# Nanobody design against UPF0102 protein E6J64_12435

The target, bacterial UPF0102 protein E6J64_12435: MSTARQRFGDLGEKAAEELLAGQGYRIVARKHRCPRGEVDLVAEHGDLLVFVEVRTRATSAFGGPEETVGTAKQQRLIRAARDFLARWRGAPRDLRFDVIAVVDAPGGPRVEHFPGAFDTPY

The starting nanobody, numbered sequentially along its chain: QVQLQESGGGLVQAGDSLRLSCAASGRTSSIYSMGWFRQAPGKEREFVAGIRLSDGSTHYADFVKGRFTISRDNVKNTVYLQMNSLKPEDTAVYYCAALEANVLTRGLGLYEYWGQGTQVTVSS

Predicted structure:
Amino acid sequence: MSTARQRFGDLGEKAAEELLAGQGYRIVARKHRCPRGEVDLVAEHGDLLVFVEVRTRATSAFGGPEETVGTAKQQRLIRAARDFLARWRGAPRDLRFDVIAVVDAPGGPRVEHFPGAFDTPY
Amino acid sequence: QVQLQESGGGLVQAGDSLRLSCAASGRTSSIYSMGWFRQAPGKEREFVAGIRLSDGSTHYADFVKGRFTISRDNVKNTVYLQMNSLKPEDTAVYYCAALEANVLTRGLGLYEYWGQGTQVTVSS
């Protein structure tokens, strides 16, 4: 059982939501899942529809390889994005994929937002 | 249920222009966005330009730098890529792609329909 890990992931998502809200994003979906895919947050900001992957980091290193989203995770995100879009009836949007990194720290979570962190090449 | 056919590729010299066409056929009323991608030998396929058919909004890759223009003819279900000031680095197979959702994306993995590609070769 990884109840502590599950709770830390939930705290990371809440911290990510708070950061996005403070930046003027509107959250339109949380934990969107389909049989072979998942995305942590879907948000609107201006003319953008943004699919957000929230990553918890165990280290304080910034901008390193651990900030990248691996191919398998990108494919799961793509599948979830396709599933979301099949039912999307909102206004026309430009898409963006973001990463939000959350580091567990003694003074509370530190949160960093990487807009457009990856394209969906696969 | 949707087929895409590219045309207009060929061999040209640096500085020349080419116009690529992509004709969509089949159930085209469900297509809301189209784009162009390219793949040079030994490289990954990359986004070139996209257009949202509903409102004509466009996006371009940074390397385009104003040299290419994507446009549409909704009556003919065709999009075009006007390529000016061609460079040897533009040598690639150019692919047309289409998407049913009313969004514009650079994300190759979100495009549902693909053409077979047309070769563009730019000699120095």

All structures and binding outcomes described here were computed, and none was measured.

## V103F+T105L

With V103F+T105L, predicted affinity decreased relative to the starting design, which remained the template. In the binder's CDR3, Val103 had rested against target Leu85, Arg93 and Leu95, and Thr105 also met target Leu95. The variant could not be placed reliably. Its larger side chains may have crowded this patch, although neither replacement was tested alone.

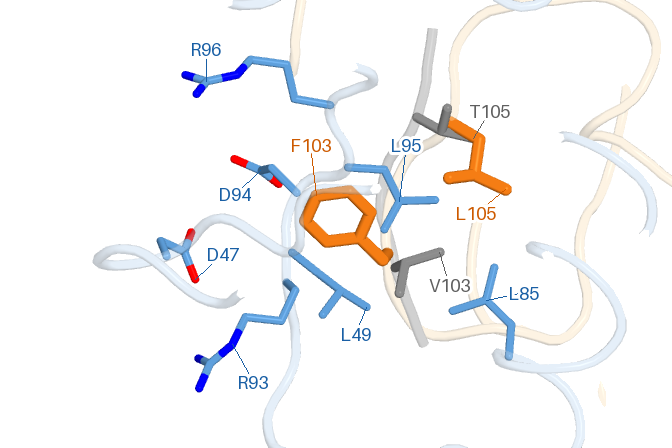
V103F+T105L laid onto the template's pose near target Leu85, Arg93 and Leu95, with old side chains gray, new ones orange and target residues blue. The close-ups each come from a single predicted structure, whose polar contacts are dashed; the discussion ignores those that don't recur across predictions.

## N102E+L108Y

Predicted affinity also decreased with N102E+L108Y. The template's CDR3 residues Asn102 and Leu108 lay against target Pro92 and Tyr122, respectively. The replacements introduced a negative charge and a bulky ring, but without a dependable model of the complex, the cause stayed unclear.

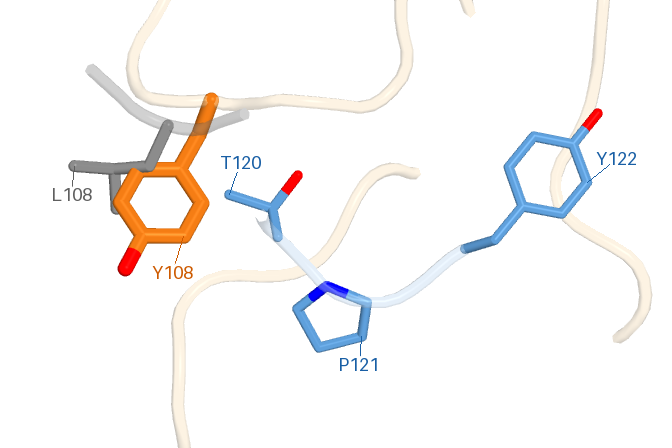
L108Y beside target Thr120, Pro121 and Tyr122.

## L104I

The single replacement L104I decreased predicted affinity. The backbone of binder Leu104 had hydrogen-bonded to the backbone of target Arg93 and Leu95, whereas the variant had no well-defined binding position. Isoleucine branches closer to the main chain than leucine does, which may have disturbed this pairing.

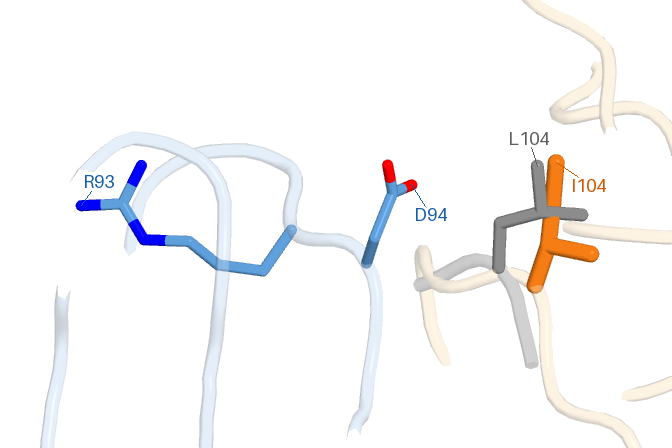
L104I overlaid on the template's pose, with target Arg93 and Asp94.

## H59R+T105W

H59R+T105W left predicted affinity about the same, and the template was kept. In CDR2, His59 had only grazed target Asp94, while Arg59 formed a salt bridge with it. Binder Trp105 retained threonine's contact with target Leu95 and reached Phe97, and binder Leu110 gained contact with target Ala81 and Arg82. The costs of desolvating charges and accommodating tryptophan may have offset these additions.

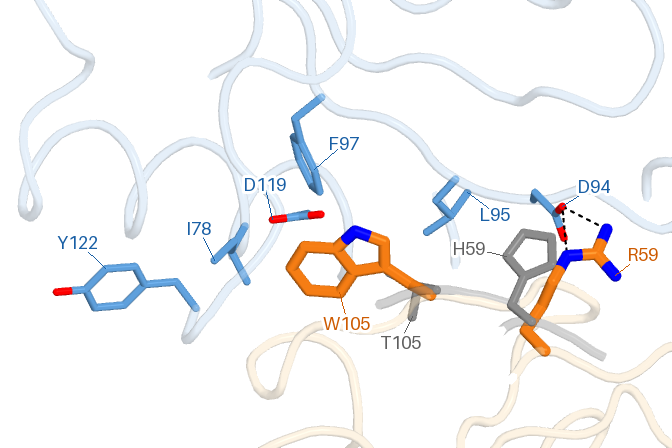
H59R+T105W with target Asp94, Leu95 and Phe97.

## D55W

For D55W, predicted affinity decreased. Asp55 in CDR2 had sat at the interface rim, just brushing target Pro92. Tryptophan removed a charge and added considerable bulk, but no trustworthy complex emerged to show which change mattered.

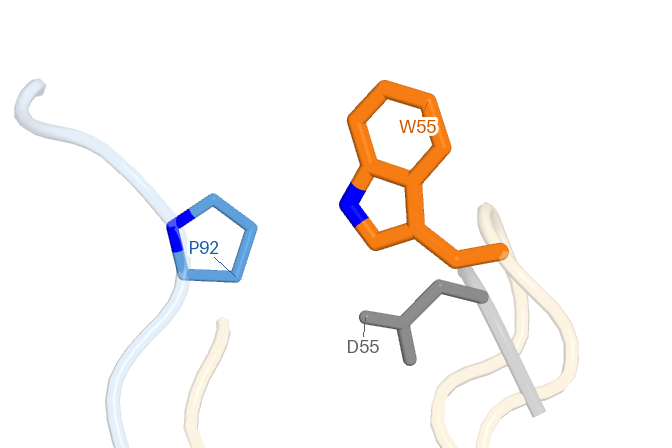
D55W next to target Pro92.

## L110V

L110V increased predicted affinity, and this variant became the template. In CDR3, Leu110 had leaned on target Phe97, whereas Val110 settled against target Leu95. Both are hydrophobic strand residues, so the contact stayed nonpolar. The shorter, beta-branched side chain may have fitted this surface more comfortably.

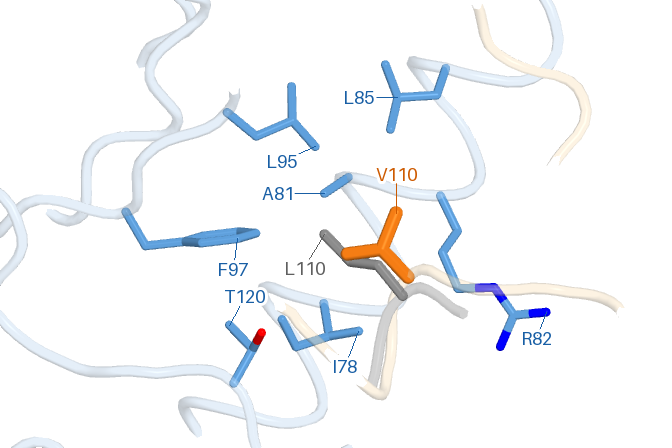
L110V among target Ile78, Arg82, Leu85, Leu95 and Phe97.

## G107I

Predicted affinity decreased sharply with G107I. Gly107 in CDR3 had made only glancing contact with target Thr120, and the variant's placement was uncertain. Glycine permits backbone shapes that isoleucine disfavors, so the loop, in this sequence context, may have struggled to accommodate the replacement.

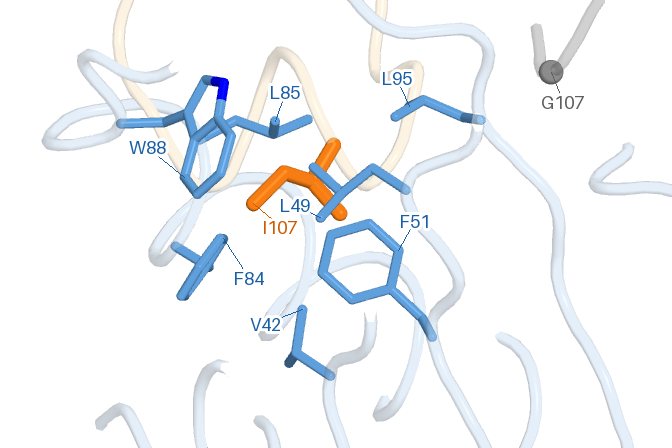
G107I superimposed on the template's pose, with target Leu49, Leu85, Trp88 and Leu95.

## L104F+G107I

L104F+G107I produced a large increase in predicted affinity and became the template. Like the leucine before it, binder Phe104 paired with the backbone of target Arg93 and Leu95 and lay against Asp94. Binder Ile107 now reached target Ile78, Phe97, Phe118 and Asp119, while binder Leu108 lost contact with target Tyr122.

Since G107I alone had been unfavorable, its effect depended on position 104. Phenylalanine may have supported a loop shape that let isoleucine cover this largely hydrophobic patch. L104F was never tested alone, so its independent contribution remained unknown.

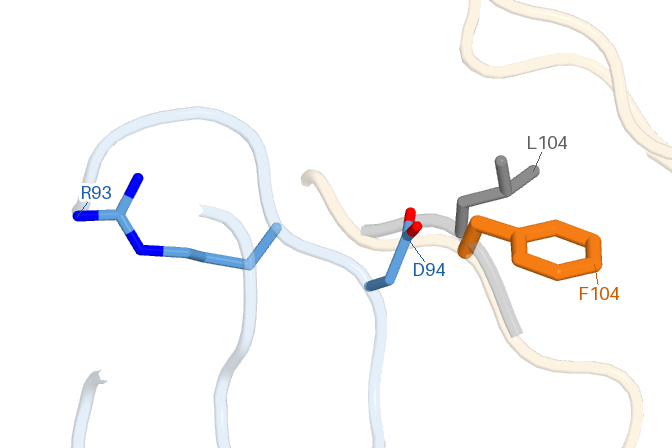
L104F alongside target Arg93 and Asp94.

## T105F+G109Q

A steep decrease in predicted affinity followed T105F+G109Q. Binder Thr105 had contacted target Leu95, and binder Gly109 had skimmed target Ile78 and Arg82. Both replacements enlarged CDR3 residues near the target surface. Crowding was plausible, but the variant gave no reliable arrangement to confirm it.

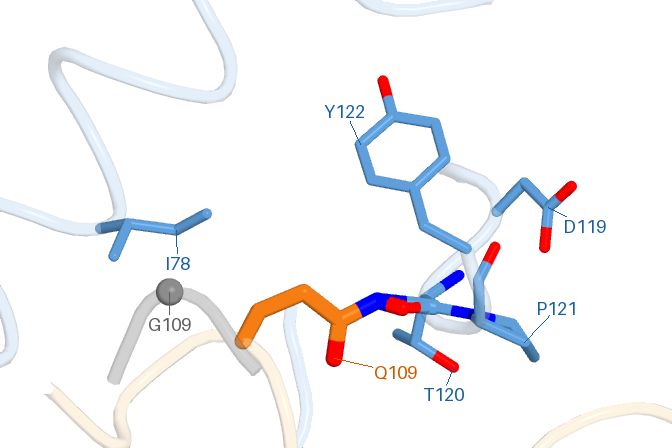
G109Q near target Ile78, Asp119 and Thr120.

## L108E+V110I+E112N

Predicted affinity increased with L108E+V110I+E112N, and all three replacements entered the template. Binder Val110 had by now been only loosely touching target Ile78, Arg82, Leu85 and Leu95, whereas Ile110 nestled against Ile78, Leu95 and Phe97. Binder position 108 had no persistent contact before or after, and position 112 stayed at the fringe of target Arg82.

Fuller hydrophobic packing from isoleucine's extra carbon was the most visible explanation, although no variant separated it from the accompanying relocation of negative charge.

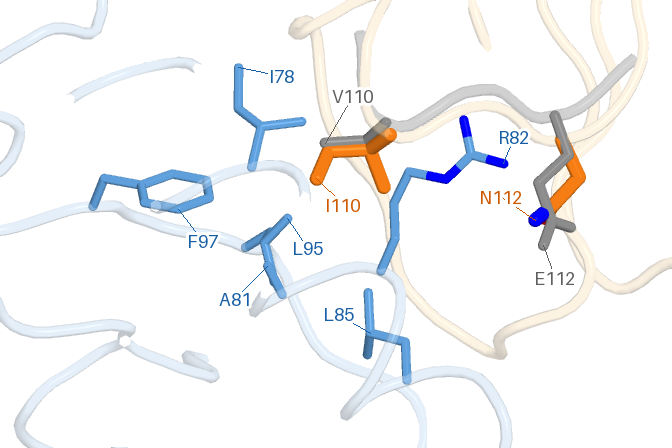
V110I+E112N with target Ile78, Arg82, Leu95 and Phe97.

## A101Q+I110L+N112D

A101Q+I110L+N112D greatly decreased predicted affinity. In CDR3, Gln101 met target Leu85 as alanine had. Binder Leu110 kept target Ile78 and Phe97 but lost Leu95, instead lying against Arg82 and bonding to it through the backbone. Binder Asp112 turned a faint contact with target Arg82 into a salt bridge, and binder His59 gained a hydrogen bond to target Asp94. These polar gains may have failed to compensate for a poorer hydrophobic fit, but no single replacement could be blamed.

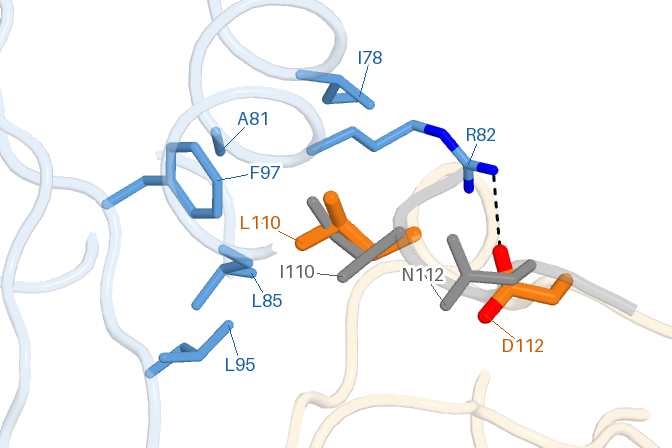
I110L+N112D with target Ile78, Arg82, Leu95 and Phe97.

## D55S+F104Y+G109S

With D55S+F104Y+G109S, predicted affinity decreased substantially. Binder Ser55 lost aspartate's marginal contact with target Pro92, and binder Tyr104 preserved phenylalanine's interactions with target Arg93, Asp94 and Leu95. Binder Ser109 kept the backbone hydrogen bond to target Arg82, which also gained a bond to the backbone of binder Ile110. These modest differences did not explain the loss.

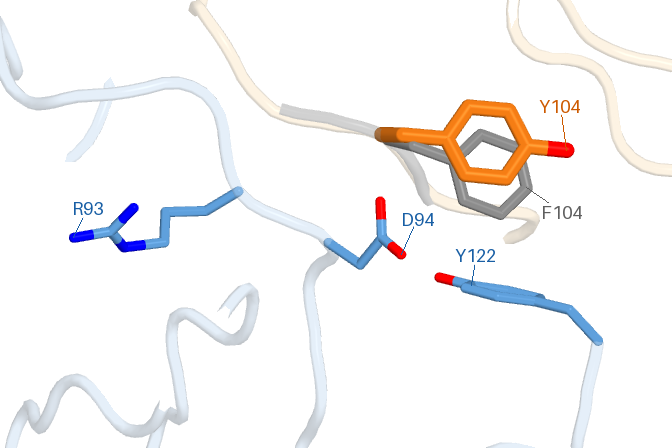
F104Y near target Arg93, Asp94 and Tyr122.

## T105W+I110E

T105W+I110E brought a large decrease in predicted affinity. Binder Thr105 had touched target Leu95, and binder Ile110 had covered target Ile78, Leu95 and Phe97. The variant could not be positioned with any certainty. A carboxylate is costly to bury among nonpolar residues, and Trp105 had been tolerated in an earlier background, so Glu110 was the likelier, though unproven, cause.

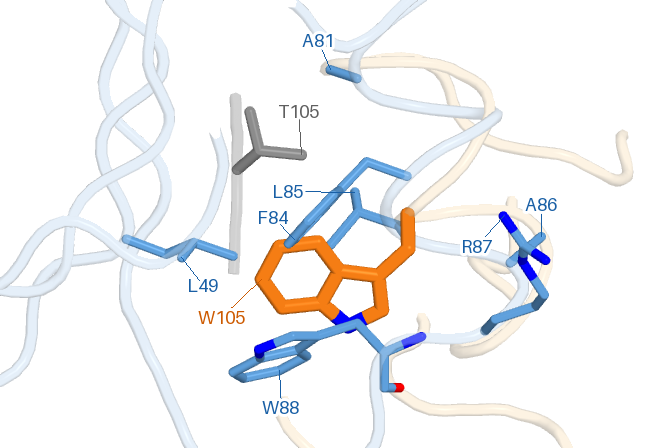
T105W laid onto the template's pose, with target Phe84, Leu85 and Trp88.

## F104P+I107L

Predicted affinity decreased steeply for F104P+I107L. Binder Pro104 lost the backbone pairing with target Arg93 and Leu95, as expected for a residue lacking an amide hydrogen, and the nanobody shifted. Binder Leu107 met target Leu95, Phe97 and Asp119, where isoleucine had met Ile78 and Phe97.

Binder Arg52 lost its bonds to target Arg93 and Asp94, and binder Asn102 left target Pro92. Binder Arg106 took over the salt bridge to target Asp94, and the backbone of binder Ile110 bonded to target Arg82. The broken pairing probably drove the loss, although proline was not tested separately.

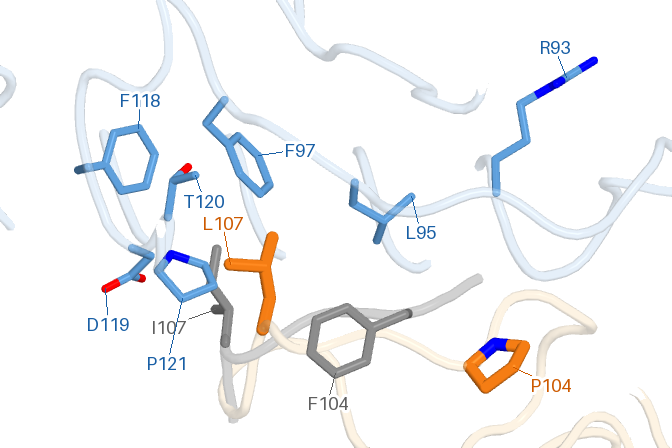
F104P+I107L with target Arg93, Leu95, Phe97 and Asp119.

## G109I+N112L

G109I+N112L strongly decreased predicted affinity. Binder Ile109 gave up glycine's backbone hydrogen bond to target Arg82 and pressed against target Ile78, which binder Ile107 no longer reached. Binder Leu112 lay closer against target Arg82 than asparagine had. The new nonpolar contacts appeared to displace more useful interactions.

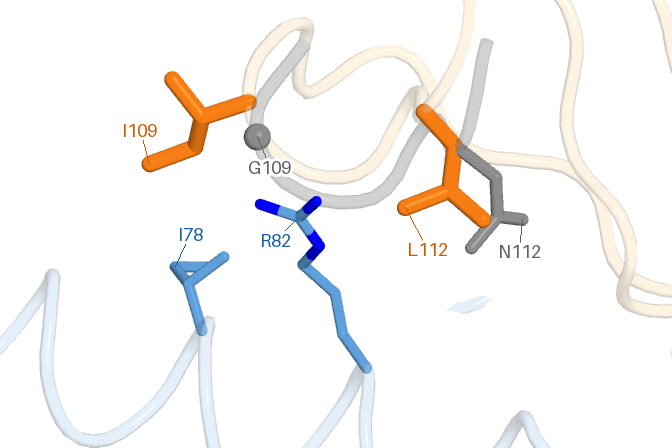
G109I+N112L beside target Ile78 and Arg82.

## G109E

Predicted affinity was essentially unchanged by G109E, so the template retained glycine. Binder Glu109 maintained the backbone hydrogen bond to target Arg82 without adding a salt bridge. The position could therefore accept a side chain, although this one offered no evident benefit.

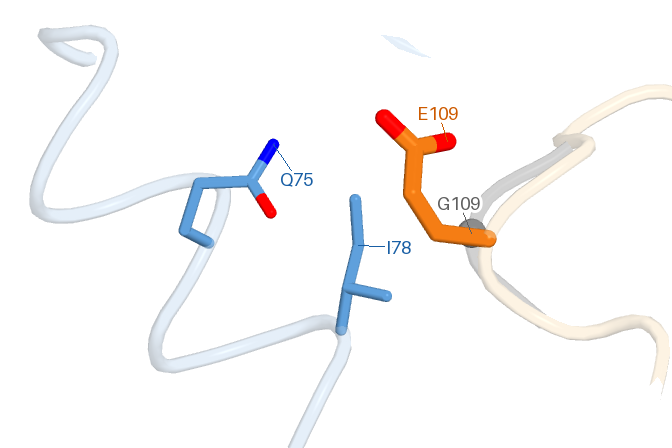
G109E near target Gln75 and Ile78.

## F104W+T105M

For F104W+T105M, the decrease in predicted affinity was large. Binder Trp104 preserved the backbone pairing with target Arg93 and Leu95 and the contact with Asp94. Binder Met105 extended beyond target Leu95 to Arg96 and Phe97. The contacts did not account for the outcome, though strain from the larger side chains was possible.

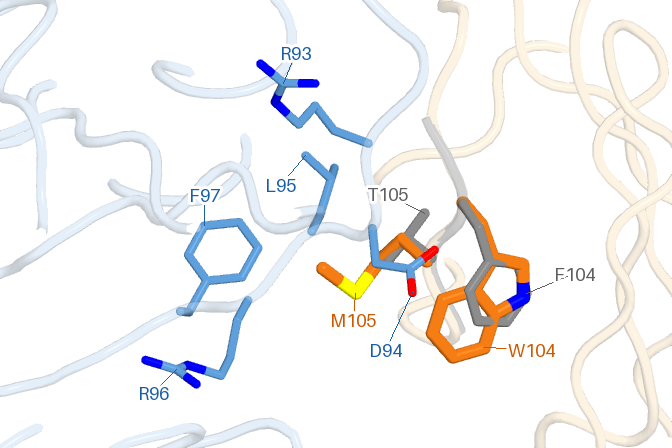
F104W+T105M along target Arg93, Asp94, Leu95, Arg96 and Phe97.

## L104F+G107I+L108E+L110I+E112N

The best design overall carried these replacements, all in CDR3. Its predicted affinity increased greatly over the start, and its interface was modelled with confidence.

Final sequence: QVQLQESGGGLVQAGDSLRLSCAASGRTSSIYSMGWFRQAPGKEREFVAGIRLSDGSTHYADFVKGRFTISRDNVKNTVYLQMNSLKPEDTAVYYCAALEANVFTRIEGIYNYWGQGTQVTVSS

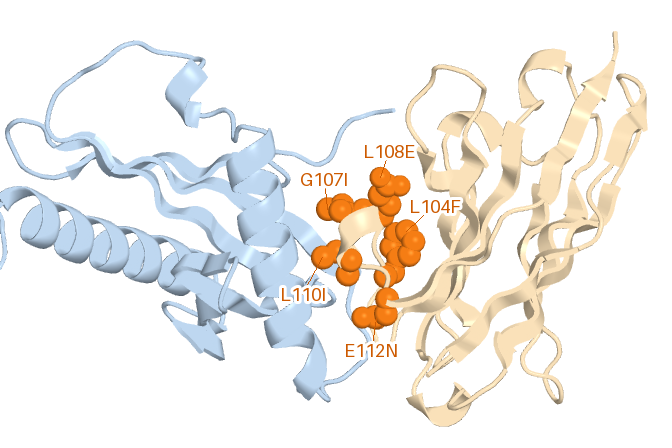
The whole final complex, with the target pale blue, the binder pale orange and side chains that differ from the start as orange spheres.

## What the target wanted from a binder

The predictions favored a CDR3 that paired with the backbone of target Arg93 and Leu95 while covering the hydrophobic surface of Ile78, Leu95 and Phe97. On the binder, this meant phenylalanine at 104 together with isoleucine at 107, and a beta-branched, nonpolar residue at 110, isoleucine in the best design.

Around that core, binder Arg52 supplied a positive charge for target Asp94, and binder Asn102 lay on target Pro92. The compact binder residues Ala101, Val103 and Thr105 together covered target Leu85, Trp88 and Leu95. Target Arg82 was held through the backbone of binder positions 109 and 111, with glycine or glutamate acceptable at 109.

The predictions disfavored Ile104 and Trp55 in the starting binder, and Ile107 without Phe104. Variants with proline, tyrosine or tryptophan at 104, or with leucine or glutamate replacing Ile110, also fared poorly, though each carried other replacements. No variant that enlarged position 105 or added a salt bridge increased predicted affinity, which suggested that a close hydrophobic fit and intact backbone pairing mattered more than extra contacts.